# Substitutions in a minibinder against a NUDIX domain-containing protein

The target was a NUDIX domain-containing protein from Oxalobacteraceae.

Target sequence: MQQISCGTLVVNSARQLLLCHVTGTASWDIPKGLQDEGETPLQAARRELFEEAGLDFDAGRFEDLGEFTYRPNKQLHLFKVEVGDELCSLDHLRCTSFFPHQRTGEPTPEADGFRWASREELSSLCWPRMASRLLSMEW

Starting binder sequence: QNYTAEEVFNEFLDSEEGLAEGLASFSGFFAKLAAQGSDDPADIRAALESLSPSELNEIMRRMDKIQ

Backbone model:
């Protein structure tokens, strides 16, 4: 079965991307997640952006960047939202998507931190495959 | 979406860290296997086949977030 992960490049006026810290790892990622049955890619990207970062932009703000092979059985469908200066502070962002903690079973947020990242930072913050994808495109 | 044990097993194999890291990342689902110290692919596959559809889906959704 082919997986489609749908994500959003949230870009500020300084051309930085919003990244979420992936709880329990050393890595950061764009807000993204697997498309649910019956969703369009845009519906999935919007749902994941809300679940991981608490951001709810009108559908018309999403620019479709296309769908890319990420791994042999996994596609990545990406959108861009330009936010200019409207997200100067990230203090109000929250993740409301949870997984059971590996050791305790307690509900644990999928993301536990937020930051802006420049293009120069992507290779040190993201997994190599994600960094390569993001650096291959203009945003 | 309902993922099968075979799909989860193949996702572990296709990850850059491989089967051992998949087992470690989801050790809560493999407590008996981890207690025995086995990393035999056949034992991992059998353990996945004992999981419910909701457990398999949970693993797959988390796998998407951590790689």
């Amino acid at each position: 079965m082919q997986q489609i992960s749908c994500g959003t490049l949230v870009v500020n006026s300084a051309r930085q991307l919003l990244l979420c810290h992936v709880t329990g790892t050393a890595s950061w990622d764009i807000p993204k997640g697997l498309q649910d049955e019956g969703e369009t890619p845009l519906q999935a990207a919007r749902r994941e952006l809300f679940e991981e970062a608490g951001l709810d932009f009108d559908a018309g703000r999403f620019e479709d960047l296309g769908e890319f092979t990420y791994r042999p059985n996994k596609q990545l469908h990406l959108f861009k939202v330009e936010v200019g200066d409207e997200l100067c502070s990230l203090d109000h962002l929250r993740c409301t998507s949870f997984f059971p903690h590996q050791r305790t079973g307690e509900p644990t947020p999928e993301a536990d931190g937020f930051r802006w990242a420049s293009r120069e930072e992507l290779s040190s913050l993201c997994w190599p495959r994600m960094a390569s994808r993001l650096l291959s495109m203009e945003w | 979406q309902n993922y099968t044990a075979e799909e989860v097993f193949n996702e572990f194999l296709d990850s850059e860290e491989g089967l051992a890291e998949g087992l470690a990342s989801f050790s809560g689902f493999f407590a008996k296997l981890a207690a025995q110290g086995s990393d035999d692919p056949a034992d991992i596959r059998a353990a996945l086949e004992s999981l419910s559809p909701s457990e398999l889906n949970e693993i797959m959704r988390r796998m998407d977030k951590i790689q």

All structures and binding effects were predicted computationally, and none was measured.

## 1. Asp14Leu and Arg61Lys

Binder Asp14, in helix 1, grazed target Arg71 and Asn73, while Arg61, in helix 5, grazed target Leu34 and Asp36. Modeling suggested that, with Asp14Leu and Arg61Lys, the binder retained its affinity. Lys61 formed a salt bridge with target Asp36 and Leu14 stayed peripheral, with no evident net benefit. The starting design remained the current lead.

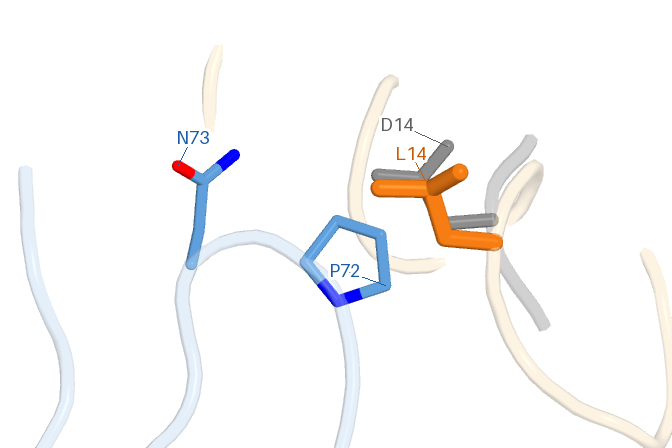
Asp14Leu near target Pro72 and Asn73, with the old side chain gray, the new one orange and target residues blue. Here and below, any dashes link polar atoms that lie close in one sampled model; the discussion ignores those that don't recur across predictions.

## 2. Gln1Val and Arg62Leu

The binder's terminal Gln1 lightly touched target Met1 and Glu37. Arg62, in helix 5, engaged the target through a salt bridge to Glu110, packing against Phe99 and a hydrogen bond to the Thr23 backbone. Under Gln1Val and Arg62Leu, predicted affinity fell sharply. No reliable bound arrangement emerged. Leucine cannot make arginine's polar contacts, a plausible cause, although the substitutions were not separated.

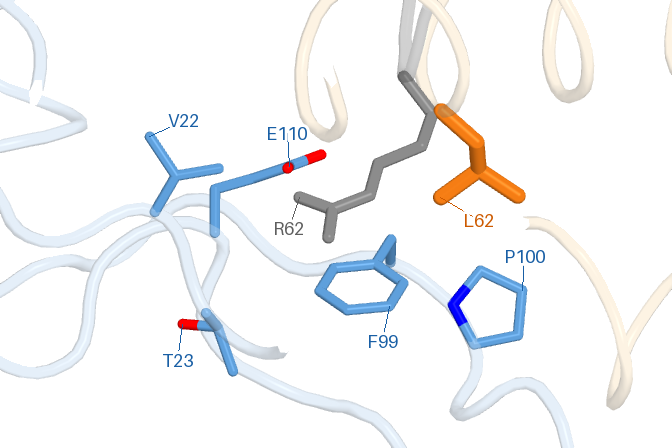
Arg62Leu overlaid on the earlier pose, near target Thr23, Phe99 and Glu110.

## 3. Tyr3Phe and Arg62Tyr

Binder Tyr3, in the N-terminal loop, rested against target Met1 and Leu34, and Arg62 paired with target Glu110. The candidate carrying Tyr3Phe and Arg62Tyr was predicted to be affinity-reducing. It could not be placed confidently on the target. An aromatic ring at position 62 might suit target Phe99, but would not replace the positive charge.

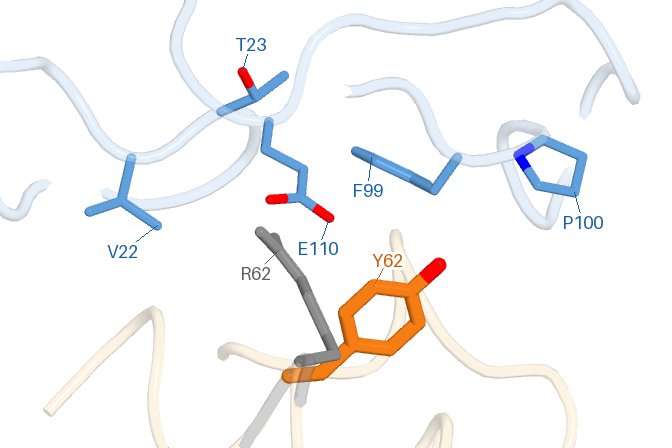
Arg62Tyr near target Thr23, Phe99 and Glu110.

## 4. Gly28Ser and Arg62Leu

Gly28Ser altered a helix 3 residue that brushed target Gln102, while Arg62Leu again removed the partner of target Glu110. The predictions pointed to a probable large loss of affinity. The binding mode was unresolved, and the recurrence with Arg62Leu implicated that substitution without clearing Gly28Ser.

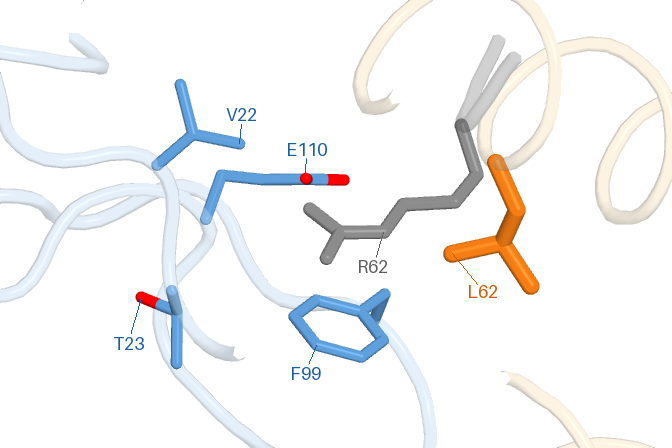
Arg62Leu superimposed on the earlier pose, beside target Val22, Thr23, Phe99 and Glu110.

## 5. Tyr3Phe and Met60Glu

Binder Met60, in helix 5, lay against target Gln3, and Tyr3 against target Met1 and Leu34. Modeling suggested that the binder lost affinity upon Tyr3Phe and Met60Glu. Phe3 now contacted target Met1 and Gln3. Glu60 hydrogen-bonded to target Gln3, while binder Glu11 lost its own bond to that residue. Exchanging hydrogen bonds may not have repaid the cost of putting a charge in place of methionine.

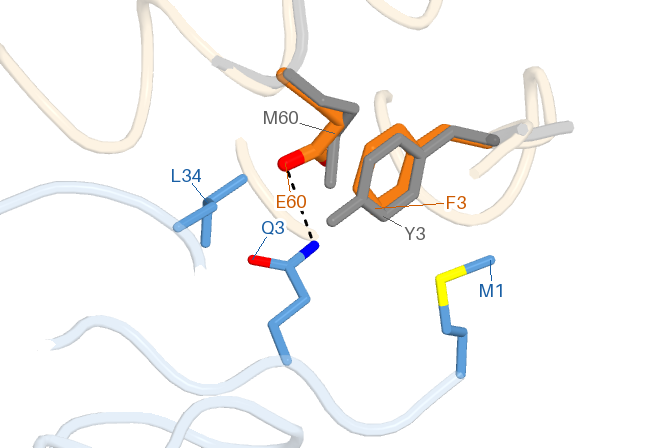
Tyr3Phe and Met60Glu near target Met1, Gln3 and Leu34.

## 6. Asp64Glu

Binder Asp64, in helix 5, formed salt bridges with target Lys32 and Lys74, hydrogen-bonded to target Ser5 and fitted against target Gly33 and Leu34. Its backbone also bonded to target Lys32. Under Asp64Glu, computed affinity dropped steeply, and no dependable complex was obtained. Since the charge was preserved, the extra methylene probably misplaced the carboxylate in a closely fitted site.

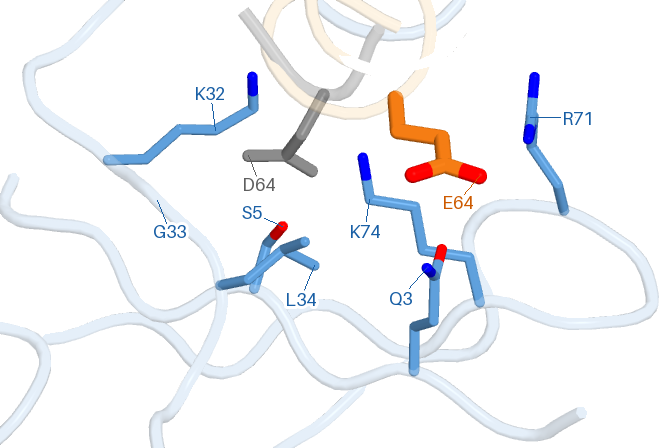
Asp64Glu among target Ser5, Lys32, Leu34 and Lys74.

## 7. Glu7Asp and Gly28Asn

Binder Glu7, in helix 1, packed against target Met1 and hydrogen-bonded to its backbone, whereas Gly28 scarcely reached target Gln102. The prediction classed Glu7Asp with Gly28Asn as affinity-enhancing, and this candidate became the current lead. Asp7 kept the packing but lost the hydrogen bond. Asn28 settled against target Gln102, and their backbones hydrogen-bonded. That added contact could explain the gain, but neither substitution was tested alone.

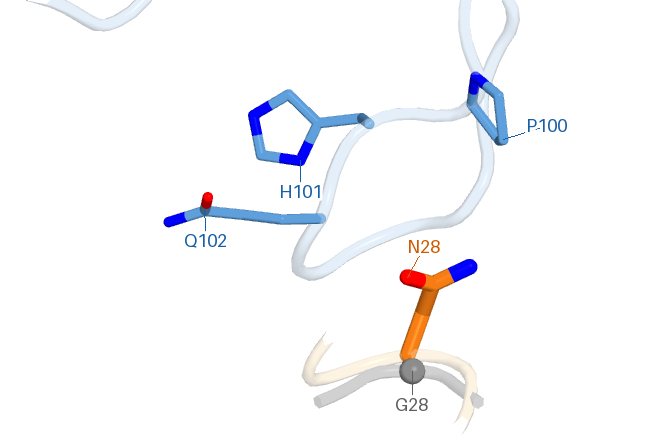
Gly28Asn beside target Pro100, His101 and Gln102.

## 8. Tyr3Phe

Tyr3Phe removed the hydroxyl from the binder ring lying against target Met1 and Leu34. The predictions indicated probably no real difference in affinity, and the substitution was not kept. Phe3 preserved both contacts, and binder Gln1 gained packing with target Met1. The ring apparently mattered more than its hydroxyl.

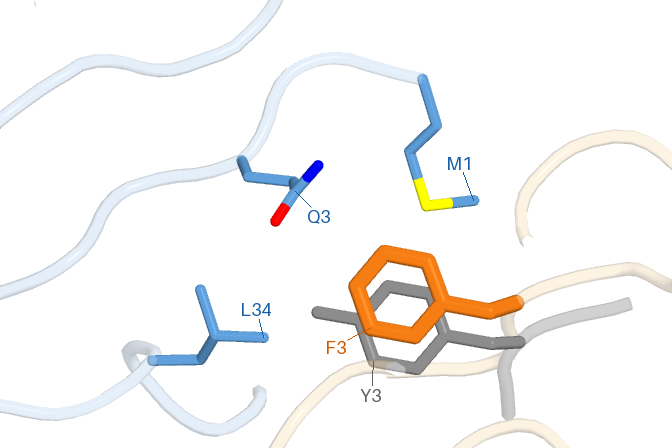
Tyr3Phe beside target Met1, Gln3 and Leu34.

## 9. Ala24Met and Arg62His

Binder Ala24, in helix 2, grazed target Gln102, and Arg62 engaged target Thr23, Phe99 and Glu110. Modeling suggested that Ala24Met with Arg62His lowered affinity. Met24 found no stable contact. His62 still met target Phe99 and hydrogen-bonded to target Glu110, but lacked the salt bridge and the bond to target Thr23. Shorter and mostly neutral, histidine was probably an incomplete replacement, and a new salt bridge between binder Glu16 and target Arg129 did not compensate.

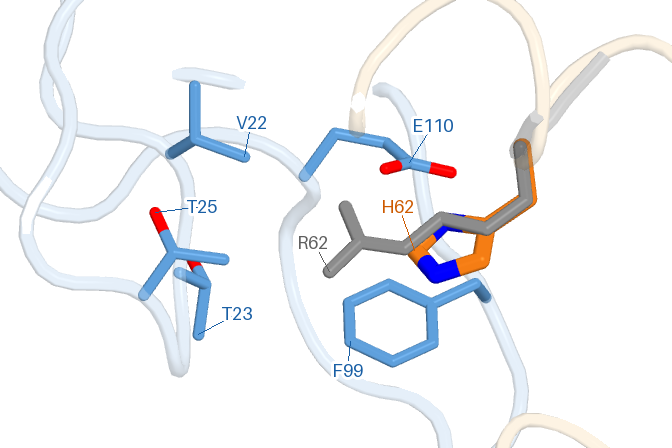
Arg62His near target Thr23, Phe99 and Glu110.

## 10. Glu11Pro and Glu16Asp

Binder Glu11, in helix 1, hydrogen-bonded to target Gln3 and formed a salt bridge with target Arg71. The binder's loop residue Glu16 had no consistent partner. Under Glu11Pro and Glu16Asp, predicted affinity fell greatly. Pro11 only brushed target Arg71, Asp16 remained unengaged, and binder Ser27 lost a hydrogen bond to the target Gln102 backbone. Proline lacks an amide hydrogen and may have distorted helix 1.

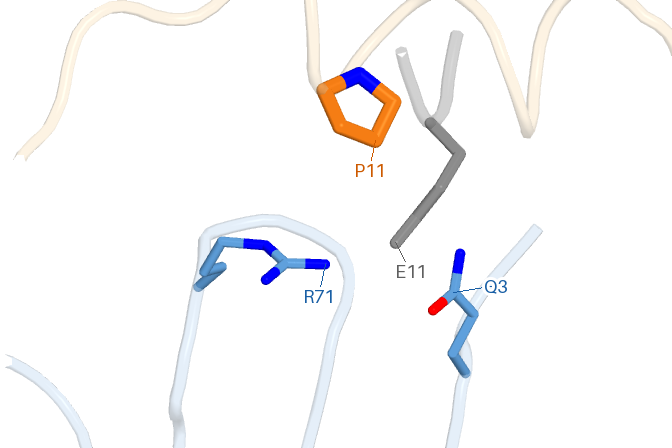
Glu11Pro near target Gln3 and Arg71.

## 11. Ser25His and Asn28Glu

Binder Ser25, in helix 2, lightly touched target Gln102, with which Asn28 made packing and backbone contacts. Ser25His with Asn28Glu was computed to be affinity-reducing. Both new residues merely skimmed target Gln102, so the loosened contact at position 28 was a possible cause.

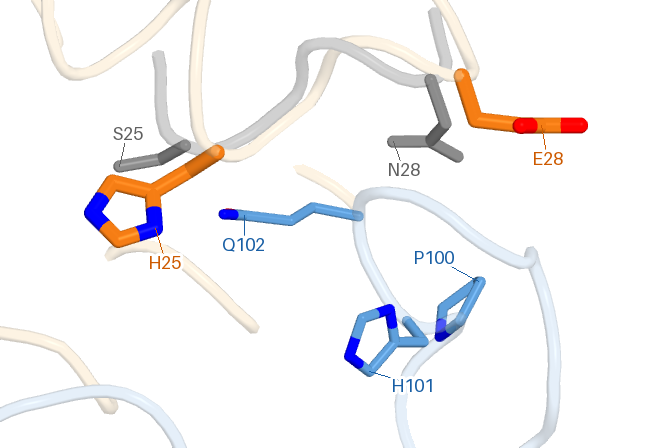
Asn28Glu and Ser25His near target Pro100, His101 and Gln102.

## 12. Gly22Asp

Gly22Asp added a charged side chain at a helix 2 position with no persistent target contact. The modeled result was a probable loss of affinity. Asp22 met target Thr25, and binder Glu16 reached target Trp127 and Arg129. However, binder Ser27 and Arg62 lost their bonds to the target backbone at Gln102 and Thr23, and binder Glu58 left target Pro100. Accommodating aspartate seemed to shift the binder away from more useful contacts.

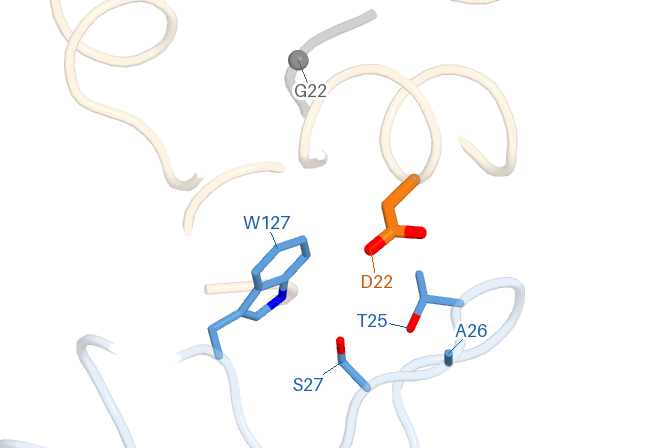
Gly22Asp near target Thr25 and Trp127, with the old binder overlaid on the new pose.

## 13. Ser25Asn

Binder Ser25 made only marginal contact with target Gln102. Modeling suggested that affinity was retained upon Ser25Asn, and the current lead stood. Asn25 was equally marginal, consistent with a position contributing little.

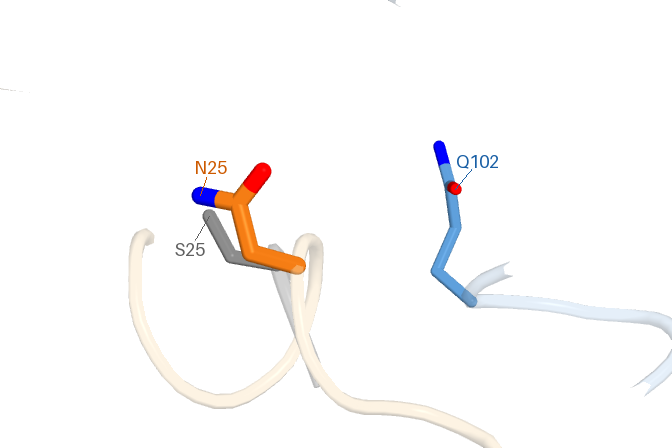
Ser25Asn beside target Gln102.

## 14. Glu11Val

Glu11Val replaced the binder glutamate that bonded to target Gln3 and Arg71 with a small nonpolar residue. Under this substitution, predicted affinity rose, and the candidate became the current lead. Val11 packed against target Gln3. Binder Asp7 gained a hydrogen bond to the target Met1 backbone, and the binder's Asp14 backbone gained one to target Arg71, although Ser27 lost its bond to the target Gln102 backbone. Valine may have seated helix 1 more snugly, and the salt bridge was evidently dispensable.

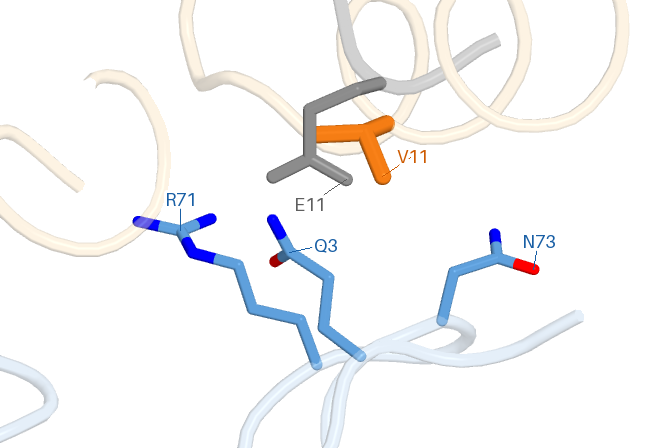
Glu11Val near target Gln3, Arg71 and Asn73.

## 15. Gly22Asp and Asn28Gly

In the current lead, neither binder Gly22 nor Asn28 held a steady target contact. Gly22Asp with the reversion Asn28Gly was predicted to be strongly affinity-reducing. No trustworthy pose was available to explain the loss. Gly22Asp had already been unfavorable alone, and flexible glycine may additionally have loosened helix 3.

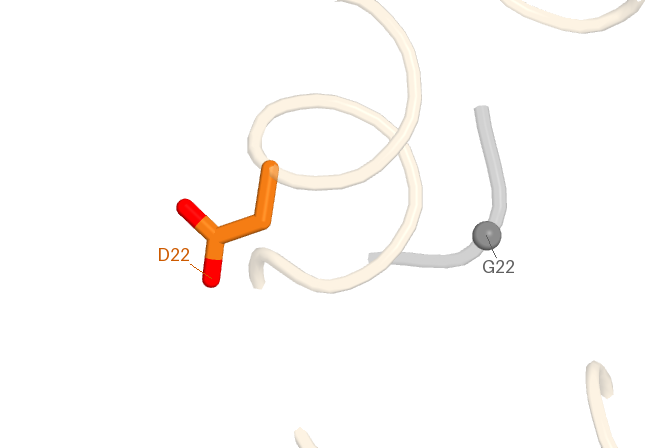
Gly22Asp overlaid on the earlier pose, with no target residue close enough to be drawn.

## 16. Asp7Glu and Ala24Glu

Binder Asp7 packed against and hydrogen-bonded to target Met1, while the Ala24 backbone now bonded to target Gln102. For Asp7Glu with Ala24Glu, the predictions indicated a probable large loss of affinity. Both glutamates only grazed those partners. Binder Gln1 and Tyr3 lost packing with target Met1, as did Val11 with target Gln3. Despite new polar contacts elsewhere, the binder's N-terminal segment appeared to loosen, and either substitution could have been responsible.

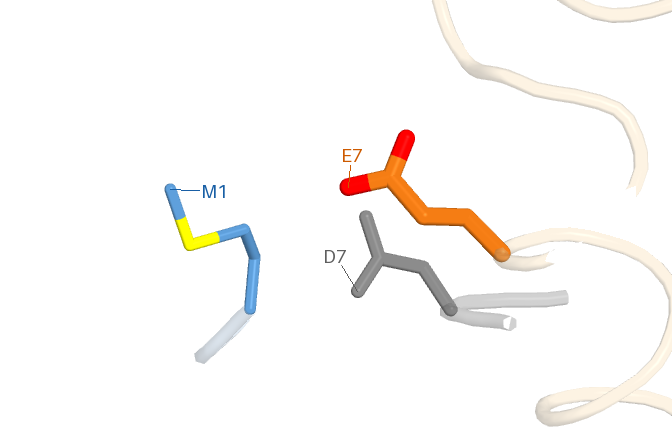
Asp7Glu beside target Met1.

## 17. Tyr3Phe and Ser25Asn

Binder Tyr3 still rested on target Met1 and Leu34, and Ser25 brushed target Gln102. Modeling suggested that the binder lost affinity upon Tyr3Phe and Ser25Asn, although each had been neutral in the previous lead. Their own contacts were unchanged and offered no explanation. Elsewhere, binder Val11 lost packing with target Gln3, and binder Asp14 gained a salt bridge with target Arg71 but lost packing there and a bond to the target Asn73 backbone. Helix 1 may therefore have shifted.

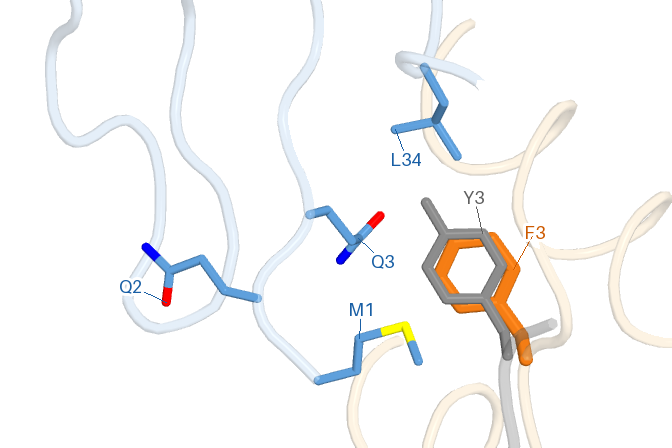
Tyr3Phe near target Met1, Gln2, Gln3 and Leu34.

## The final design and what the target favors

The best design came from candidate 14 and carried Glu7Asp, Glu11Val and Gly28Asn. It was predicted to bind far better than the starting design, with a confidently modeled interface.

Final binder sequence: QNYTAEDVFNVFLDSEEGLAEGLASFSNFFAKLAAQGSDDPADIRAALESLSPSELNEIMRRMDKIQ

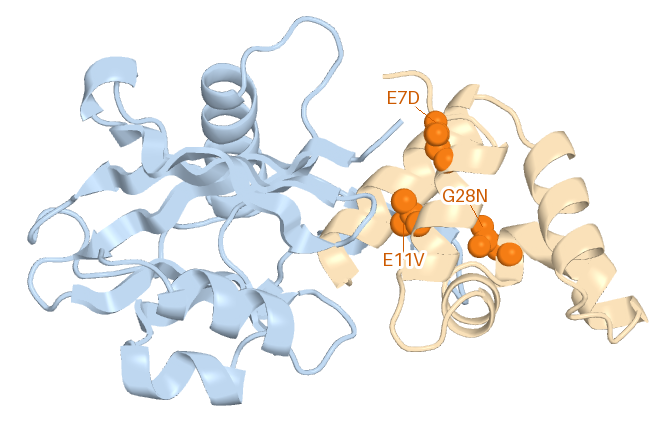
The final complex, with the target pale blue, the binder pale orange and side chains that differ from the start as orange spheres.

The predictions favored a precisely fitted, charged helix 5. This meant a short aspartate at binder position 64 for target Ser5, Lys32 and Lys74, and arginine at 62 for target Thr23, Phe99 and Glu110. Binder Met60 supplied packing against target Gln3, while Lys65, never varied, paired with target Glu48 and Glu52.

They also favored close packing around the target's N-terminus, with binder Tyr3 and Asp7 against target Met1 and a compact, nonpolar Val11 against target Gln3. Binder Asp14 bonded to the target's Arg71 to Asn73 segment, and binder Ala24 and Ser27 held target Gln102. Binder Asp7 and Asn28 were favored only as a pair, and Asn28 ended without a steady contact.

The predictions argued against lengthening binder Asp64 or placing aspartate at position 22. Candidates that replaced Arg62, put proline at 11 or introduced glutamate at 24, 28 or 60 also fared worse, though always with a second substitution. Overall, preserving the existing fit was favored over adding salt bridges, and individually neutral substitutions did not necessarily stay neutral when combined in a new lead.